# Fitting Two Helices to a Greasy Helical Surface

The target is a 2TM domain-containing protein from Archaea. The chemical problem is a helical surface made mostly of aliphatic and aromatic side chains, with only a few polar footholds. A binder must cover the greasy area snugly and still find partners for its polar groups. The binder here is a 64-residue minibinder that meets this surface with two helices.

Both the structures and the verdicts on binding are computed, not measured: each verdict is a forecast resting on a modelled interface.

Target sequence: MDDDQALRDRAYRIAEEKTGFYIHLAAFLFVNAGLWALWYFTSPDSFPWPVFVTGFWGFGLLMHGAGAFFGGRYTEALAEKEYRRLKEGRKP

Starting binder sequence: PPALAPLIEPLGAAAIVREVARRNAGNGPKGERVEAIAKRILAVLDIYIETQLERIRRRLRRQQ

In silico complex, binder last:
């Protein structure tokens, strides 16, 4: 009989996924800013190679954010809808 | 494995940063600036990688 514990575990998992995205975003911003600075100090006249890292990492970050924010909301909404359906489906 | 996908990007970036630092190591003040920036980037990458490994380890313990 630990419904509060199950709800707490779900809230923890949601917070952990959002925290993981924010960590990913912070790492992306700092590392890419550093890579662009490295390009500036090493070969500013050459092709800006950091654009490839920004592009590939940025796409991965975008997919992570979509999953963390839309996936959780969609799953939560679907779970709530299914939970209500089960309670209503107990009609005699 | 999708759980390891967040590690691919920082490992690749670390390799690039190390290579850039190596190529510039003998360039005097310019090389010193590059090394300082590289150390900061690598420190952030190390923290990020360690954090992701701990999150994976924690998930595996819960499944047991």
């Amino acid at each position: 009989m630990d419904d509060d514990q199950a709800l707490r575990d779900r809230a923890y998992r949601i917070a952990e996924e959002k925290t993981g995205f924010y960590i990913h975003l912070a790492a992306f911003l700092f590392v890419n800013a550093g890579l662009w600075a490295l390009w500036y100090f090493t070969s500013p006249d050459s092709f800006p190679w950091p654009v490839f890292v920004t592009g590939f990492w940025g796409f991965g970050l975008l997919m992570h954010g979509a999953g963390a924010f839309f996936g959780g909301r969609y799953t939560e909404a679907l779970a709530e809808k299914e939970y209500r359906r089960l309670k209503e489906g107990r009609k005699p | 494995p999708p759980a390891l996908a967040p590690l691919i990007e920082p490992l690749g970036a670390a390799a690039i940063v190390r290579e850039v630092a190596r190529r510039n190591a003998g360039n005097g003040p310019k090389g010193e600036r590059v090394e300082a920036i590289a150390k900061r980037i690598l420190a952030v990458l190390d923290i990020y990688i360690e954090t992701q490994l701990e999150r994976i380890r924690r998930r595996l313990r819960r499944q047991q």

In the starting model, binder helix 1 reaches target residues Trp49 and Trp57, while helix 2 runs along Phe30, Val31, Leu38 and Phe41. Each design below edits the incumbent, the best design so far.

## 1. Positions 9, 40 and 48

The edits are p.Glu9Asp, p.Arg40His and p.Tyr48Lys. Together they are expected to hurt, and the incumbent stays. In the incumbent, Glu9 on helix 1 hydrogen-bonds to target His24 and Trp57. On helix 2, Arg40 packs against Phe30, and Tyr48 covers Ile23, His24 and Ala27. The variant has no reliable modelled placement, so its new contacts are unknown. One likely factor is Lys48, which puts a charge where an aromatic ring had covered Ile23 and Ala27.

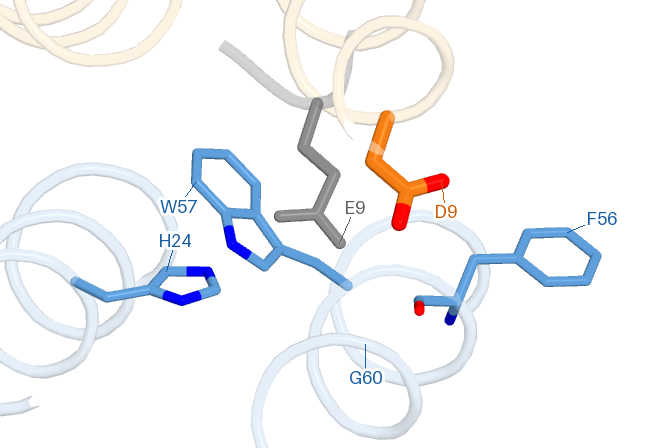
Close-up of p.Glu9Asp with target residues His24, Phe56, Trp57 and Gly60; the old side chain is gray, the new one orange and the target blue. Throughout, dashed lines are the polar contacts of just the one model drawn; the text follows the consensus of the predictions, so the two can differ.

## 2. Positions 9 and 55

This design carries p.Glu9Arg and p.Arg55Glu. Computed binding goes down, so neither edit is kept. Glu9 had its bonds to target His24 and Trp57, and the side chain of Arg55, far along helix 2, hydrogen-bonded to the backbone of Glu16. The model again finds no dependable pose. Glu55 would bring a negative charge near the target's own Glu16, a plausible source of repulsion.

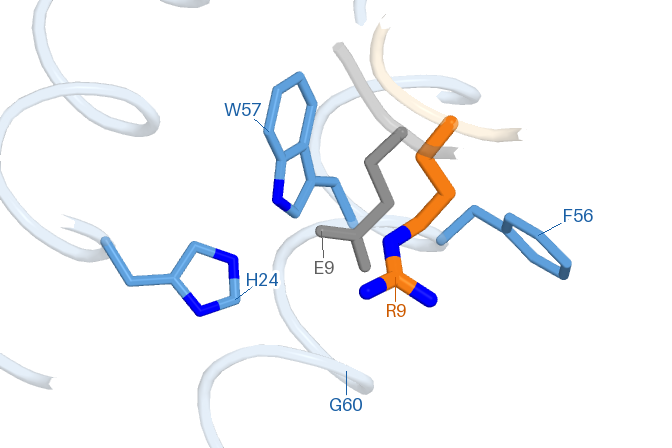
Close-up of p.Glu9Arg with target residues His24, Phe56, Trp57 and Gly60.

## 3. Positions 16, 30, 34 and 44

Four edits arrive together: p.Ile16Val, p.Lys30His, p.Val34Phe and p.Val44Ala. The result is expected to be a weaker binder, and the incumbent stands. Ile16 on helix 1 had covered Trp49. On helix 2, Lys30 hydrogen-bonded to the backbone of Phe41 and Thr42, Val34 met Leu38, and Val44 met Phe30. With no trustworthy pose, the blame cannot be divided, though the smaller side chains at 16 and 44 probably cover less greasy surface.

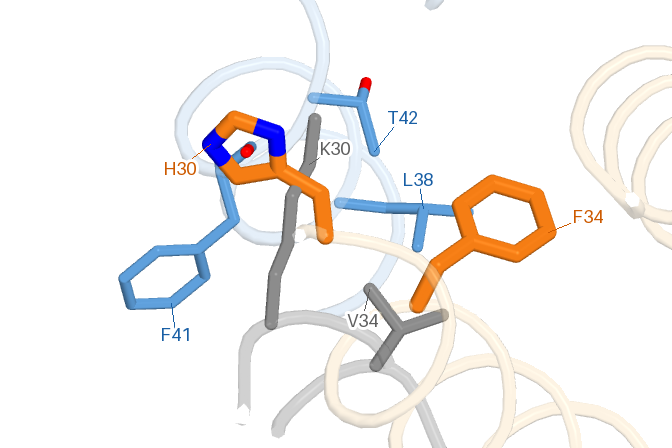
Close-up of p.Val34Phe and p.Lys30His with target residues Leu38, Phe41 and Thr42.

## 4. Positions 45 and 48

Here the edits are p.Leu45Val and p.Tyr48Asp, both on helix 2. Computed binding stays about level, and the incumbent is retained. Leu45 had packed against Val31 and Trp57; the shorter Val45 only grazes Val31. Asp48 loses Tyr48's contact with Ile23 but keeps Ala27 and hydrogen-bonds to His24. That polar bond may offset some of the lost packing.

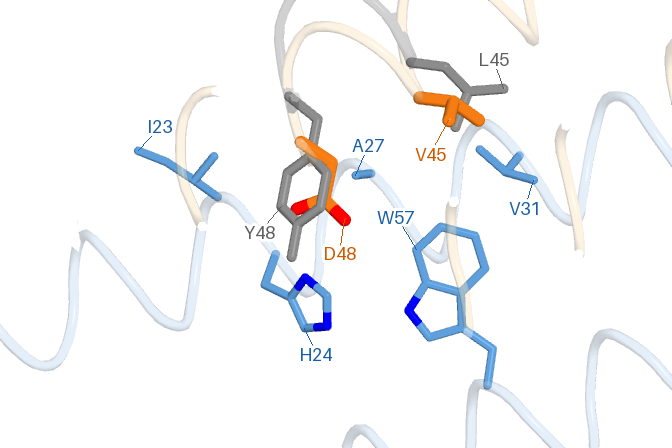
Close-up of p.Tyr48Asp and p.Leu45Val with target residues Ile23, His24, Ala27, Val31 and Trp57.

## 5. Positions 37 and 44

With p.Ile37Leu and p.Val44Ile, the predicted effect is close to neutral, so the incumbent remains. Leu37 keeps Ile37's contacts with Leu38 and Phe41 and adds Ala37 of the target. Ile44 keeps Phe30 and adds Val31. Elsewhere, binder Val34 loses Leu38 and Ile41 loses Val31. Swapping one aliphatic side chain for another seems to move contacts around more than add to them.

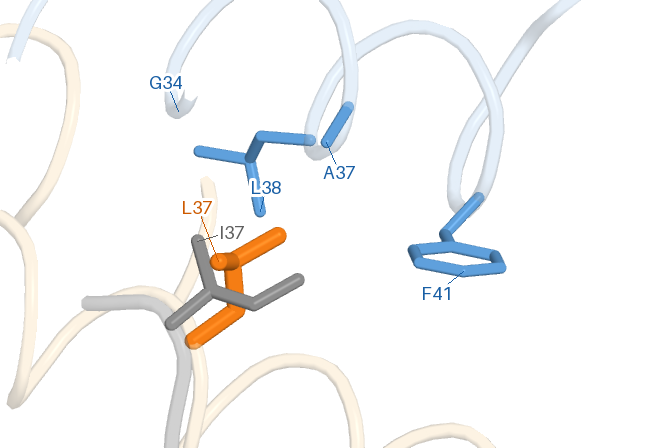
Close-up of p.Ile37Leu with target residues Gly34, Ala37, Leu38 and Phe41.

## 6. Positions 30 and 51

The pair p.Lys30Val and p.Thr51Leu leaves computed binding roughly where it was, and it is not carried forward. Val30, at the start of helix 2, gives up Lys30's hydrogen bonds to the backbone of Phe41 and Thr42 and just brushes Phe41. Residue 51 lies lightly against Ile23 before and after. The contacts do not show what makes up for the lost bonds.

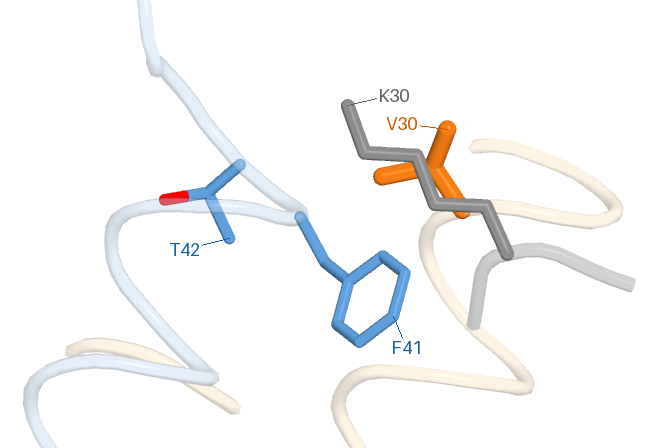
Close-up of p.Lys30Val with target residues Phe41 and Thr42.

## 7. Positions 41 and 44

Two aromatic edits, p.Ile41Tyr and p.Val44Tyr, are expected to hurt; the incumbent is unchanged. Ile41 sits mid-helix 2 against Val31, Gly34 and Leu38, with Val44 nearby on Phe30. No pose for the variant is reliable. Two bulky rings probably ask for more room than this closely packed stretch offers.

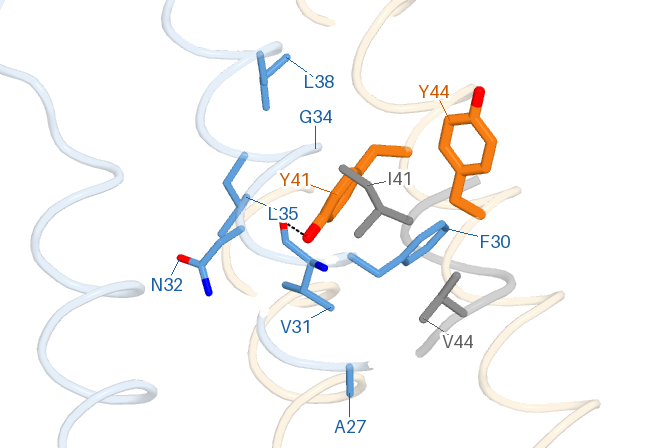
Close-up of p.Ile41Tyr and p.Val44Tyr with target residues Ala27, Phe30, Val31, Asn32, Gly34, Leu35 and Leu38.

## 8. Positions 44 and 48

Next come p.Val44Ile and p.Tyr48Ala, and computed binding drops, leaving the incumbent in place. Tyr48 had covered Ile23, His24 and Ala27. Ala48 is too small to replace that cover, a likely contributor, although the variant's pose is uncertain. Ile44 was about neutral alongside p.Ile37Leu.

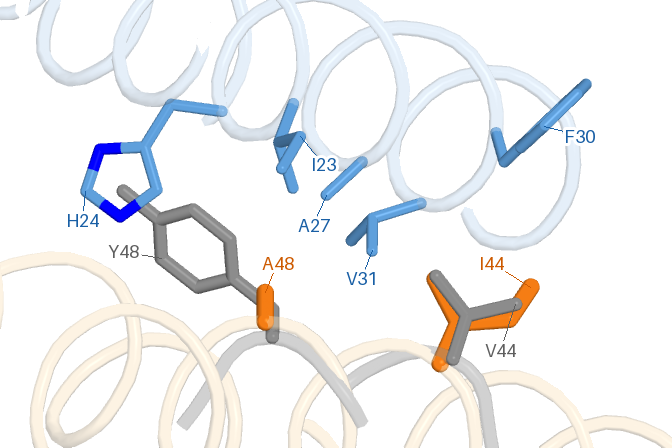
Close-up of p.Tyr48Ala and p.Val44Ile with target residues Ile23, His24, Ala27, Phe30 and Val31.

## 9. Positions 9, 48 and 57

The edits p.Glu9Pro, p.Tyr48His and p.Arg57Leu give a design expected to be a stronger binder, and it becomes the new incumbent. Pro9 trades Glu9's hydrogen bonds for packing on Phe56 and Trp57. His48 gives up Ile23, keeps His24 and Ala27, and gains Trp57. Residue 57 has no steady target contact either way. Nonpolar Pro9 probably suits its aromatic neighbours, but the edits' shares cannot be separated.

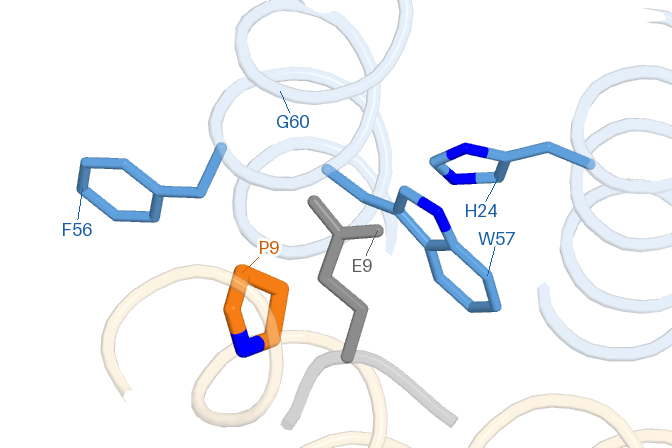
Close-up of p.Glu9Pro with target residues His24, Phe56, Trp57 and Gly60.

## 10. Positions 13, 16, 20 and 30

This design combines p.Ala13Ile, p.Ile16Arg, p.Val20Leu and p.Lys30Asp. The predicted effect is strongly negative, and the incumbent holds. On helix 1, Ala13 had touched Val53, while Ile16 and Val20 had packed on Trp49; Lys30 made only light contact with Phe41 and Thr42. The new pose is unreliable. Arg16 would place a charge in a greasy patch, one probable cost among four changes.

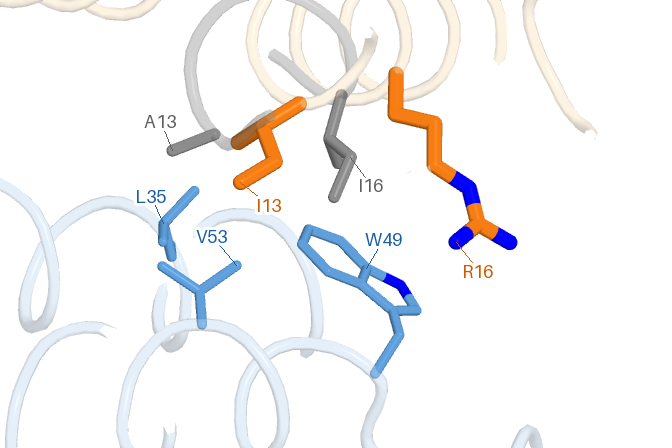
Close-up of p.Ala13Ile and p.Ile16Arg, laid onto the earlier design's pose, with target residues Leu35, Trp49 and Val53.

## 11. Positions 30, 41 and 51

Three arginines enter helix 2 through p.Lys30Arg, p.Ile41Arg and p.Thr51Arg. Computed binding falls a long way, so all three are dropped. Ile41 had packed against Val31, Gly34 and Leu38, whereas residue 30 made light contact and residue 51 none that was steady. Without a dependable pose, the cause stays open; replacing greasy Ile41 with a charge is one candidate.

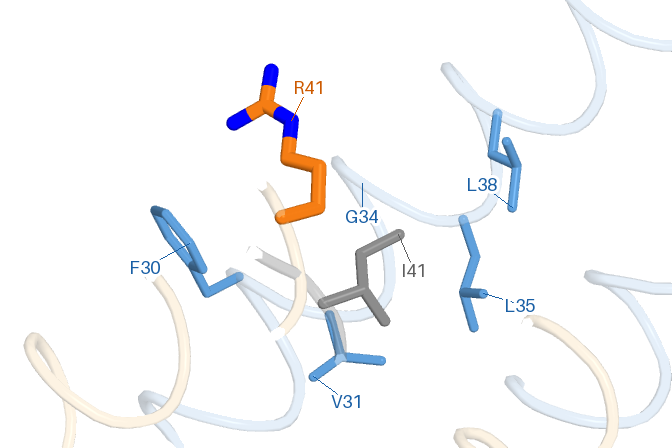
Close-up of p.Ile41Arg with target residues Phe30, Val31, Gly34, Leu35 and Leu38.

## 12. Positions 40 and 41

Now p.Arg40Pro and p.Ile41Arg are made together. They are expected to help, and both are carried forward in a new incumbent. Pro40 packs on Phe30, which Arg40 had only skimmed. The side chain of Arg41 hydrogen-bonds to the backbone of Phe30 and packs on Phe30, Val31 and Gly34, giving up Ile41's contact with Leu38. Arginine may work here because its long chain can pack while its charged end finds a polar partner.

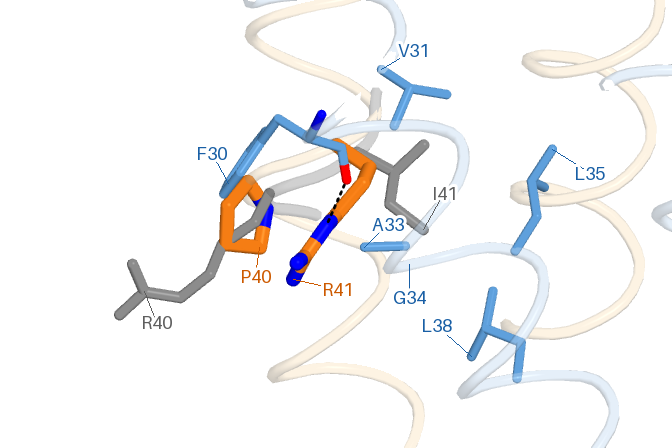
Close-up of p.Ile41Arg and p.Arg40Pro with target residues Phe30, Val31, Ala33, Gly34, Leu35 and Leu38.

## 13. Positions 41, 45 and 48

The set is p.Arg41Ile, p.Leu45Ala and p.His48Asp. It is expected to be a much weaker binder, and the incumbent stays. Ile41 loses the hydrogen bond to Phe30's backbone and the packing on Phe30. Ala45 merely grazes Val31, and neither it nor Asp48 touches Trp57, though Asp48 does hydrogen-bond to His24. Less cover over Trp57 probably contributes.

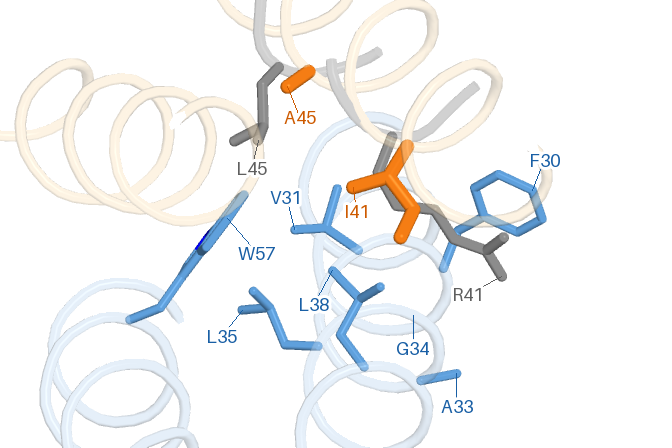
Close-up of p.Arg41Ile and p.Leu45Ala with target residues Phe30, Val31, Ala33, Gly34, Leu35, Leu38 and Trp57.

## 14. Positions 9, 24 and 41

With p.Pro9Ala, p.Asn24Thr and p.Arg41Lys, computed binding goes down sharply, and nothing is kept. Pro9 had packed on Phe56 and Trp57, Asn24 had lightly touched Thr42, and Arg41 had held Phe30's backbone. The variant's pose is not reliable. Lys41 keeps the positive charge, so charge alone may not be enough there, but smaller Ala9 could equally be at fault.

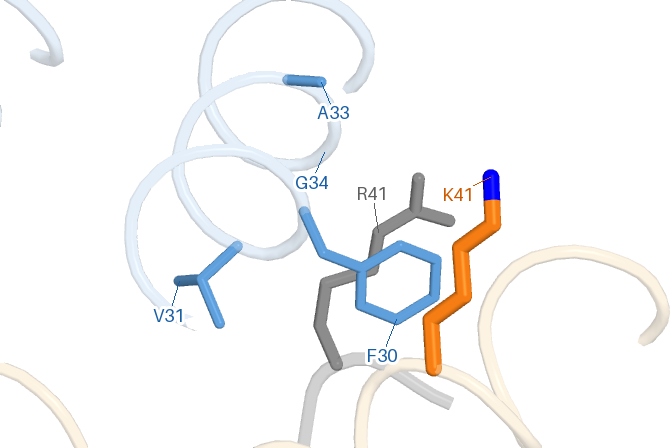
Close-up of p.Arg41Lys, laid onto the earlier design's pose, with target residues Phe30, Val31, Ala33 and Gly34.

## 15. Positions 30 and 53

The edits p.Lys30Arg and p.Leu53Arg are predicted to help, and the pair forms the new incumbent. Lys30 had made only light contact with Phe41 and Thr42; Arg30's side chain hydrogen-bonds to the backbone of Thr42. Residue 53 has no steady target contact before or after. The new bond is the visible gain, though Arg53's share is unknown.

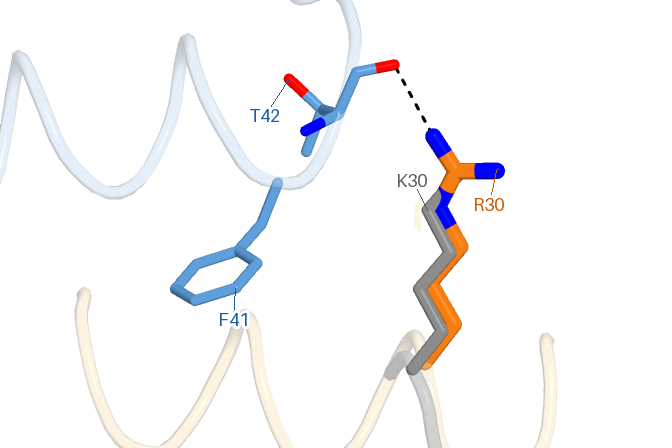
Close-up of p.Lys30Arg with target residues Phe41 and Thr42.

## 16. Positions 12, 20, 46 and 51

Last in this series are p.Gly12Ala, p.Val20Ile, p.Asp46Glu and p.Thr51Arg. Computed binding goes up, and all four are kept. Ile20 packs on Leu38 and Trp49 just as Val20 did, while Arg51 newly packs on Ile23. Residues 12 and 46 have no steady target contact, yet neighbouring Ala13 now meets Leu35. The slightly larger Ile20 may fill its site better, but the contacts do not single out one edit.

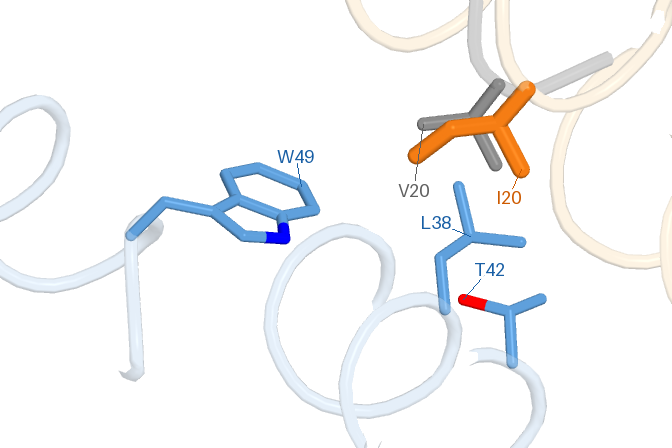
Close-up of p.Val20Ile with target residues Leu38, Thr42 and Trp49.

This last incumbent is the overall best, predicted to be a far stronger binder than the start.

Final binder sequence: PPALAPLIPPLAAAAIVREIARRNAGNGPRGERVEAIAKPRLAVLEIHIERQRERILRRLRRQQ

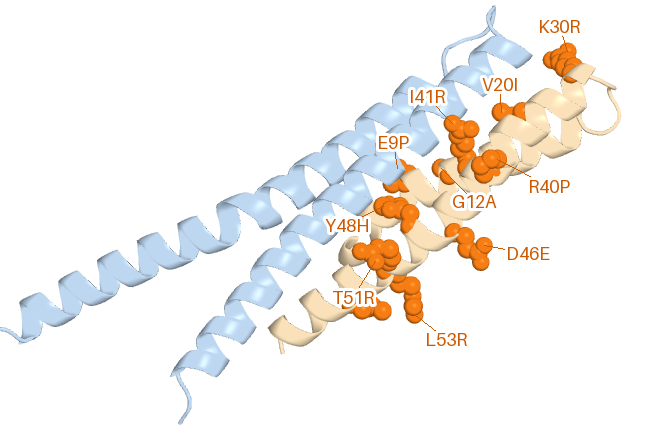
The whole final complex, with the target pale blue, the binder pale orange and the side chains that differ from the start shown as orange spheres.

## What this target wants from a binder

The predictions favor a greasy helix 1: Pro9 against Phe56 and Trp57, and Ile16 and Ile20 against Trp49. Ile20 also reaches Leu38. Designs that put Asp, Arg or Ala at 9, or Val or Arg at 16, all fared worse, though always with other edits present.

On helix 2, aliphatic side chains suit positions 37, 44 and 45, where they cover Val31, Leu38 and their neighbours. Leu37 and Val45 appeared in roughly neutral designs, while Ala or Tyr at 44 and Ala at 45 came with losses. Position 48 favors His, which reaches His24, Ala27 and Trp57; Lys and Ala appeared only in weaker designs, and Asp gave mixed results.

Arginine looks useful where it can pack and also reach the target's backbone, as at 30 and 41. Context matters: Arg at 30, 41 and 51 came with a large loss when introduced together, yet each later appeared in an improved design. It seems wise to avoid charges against Trp49, undersized side chains near Trp57 and paired bulky rings at 41 and 44. Since most edits were tested in groups, these are leanings to test, not rules.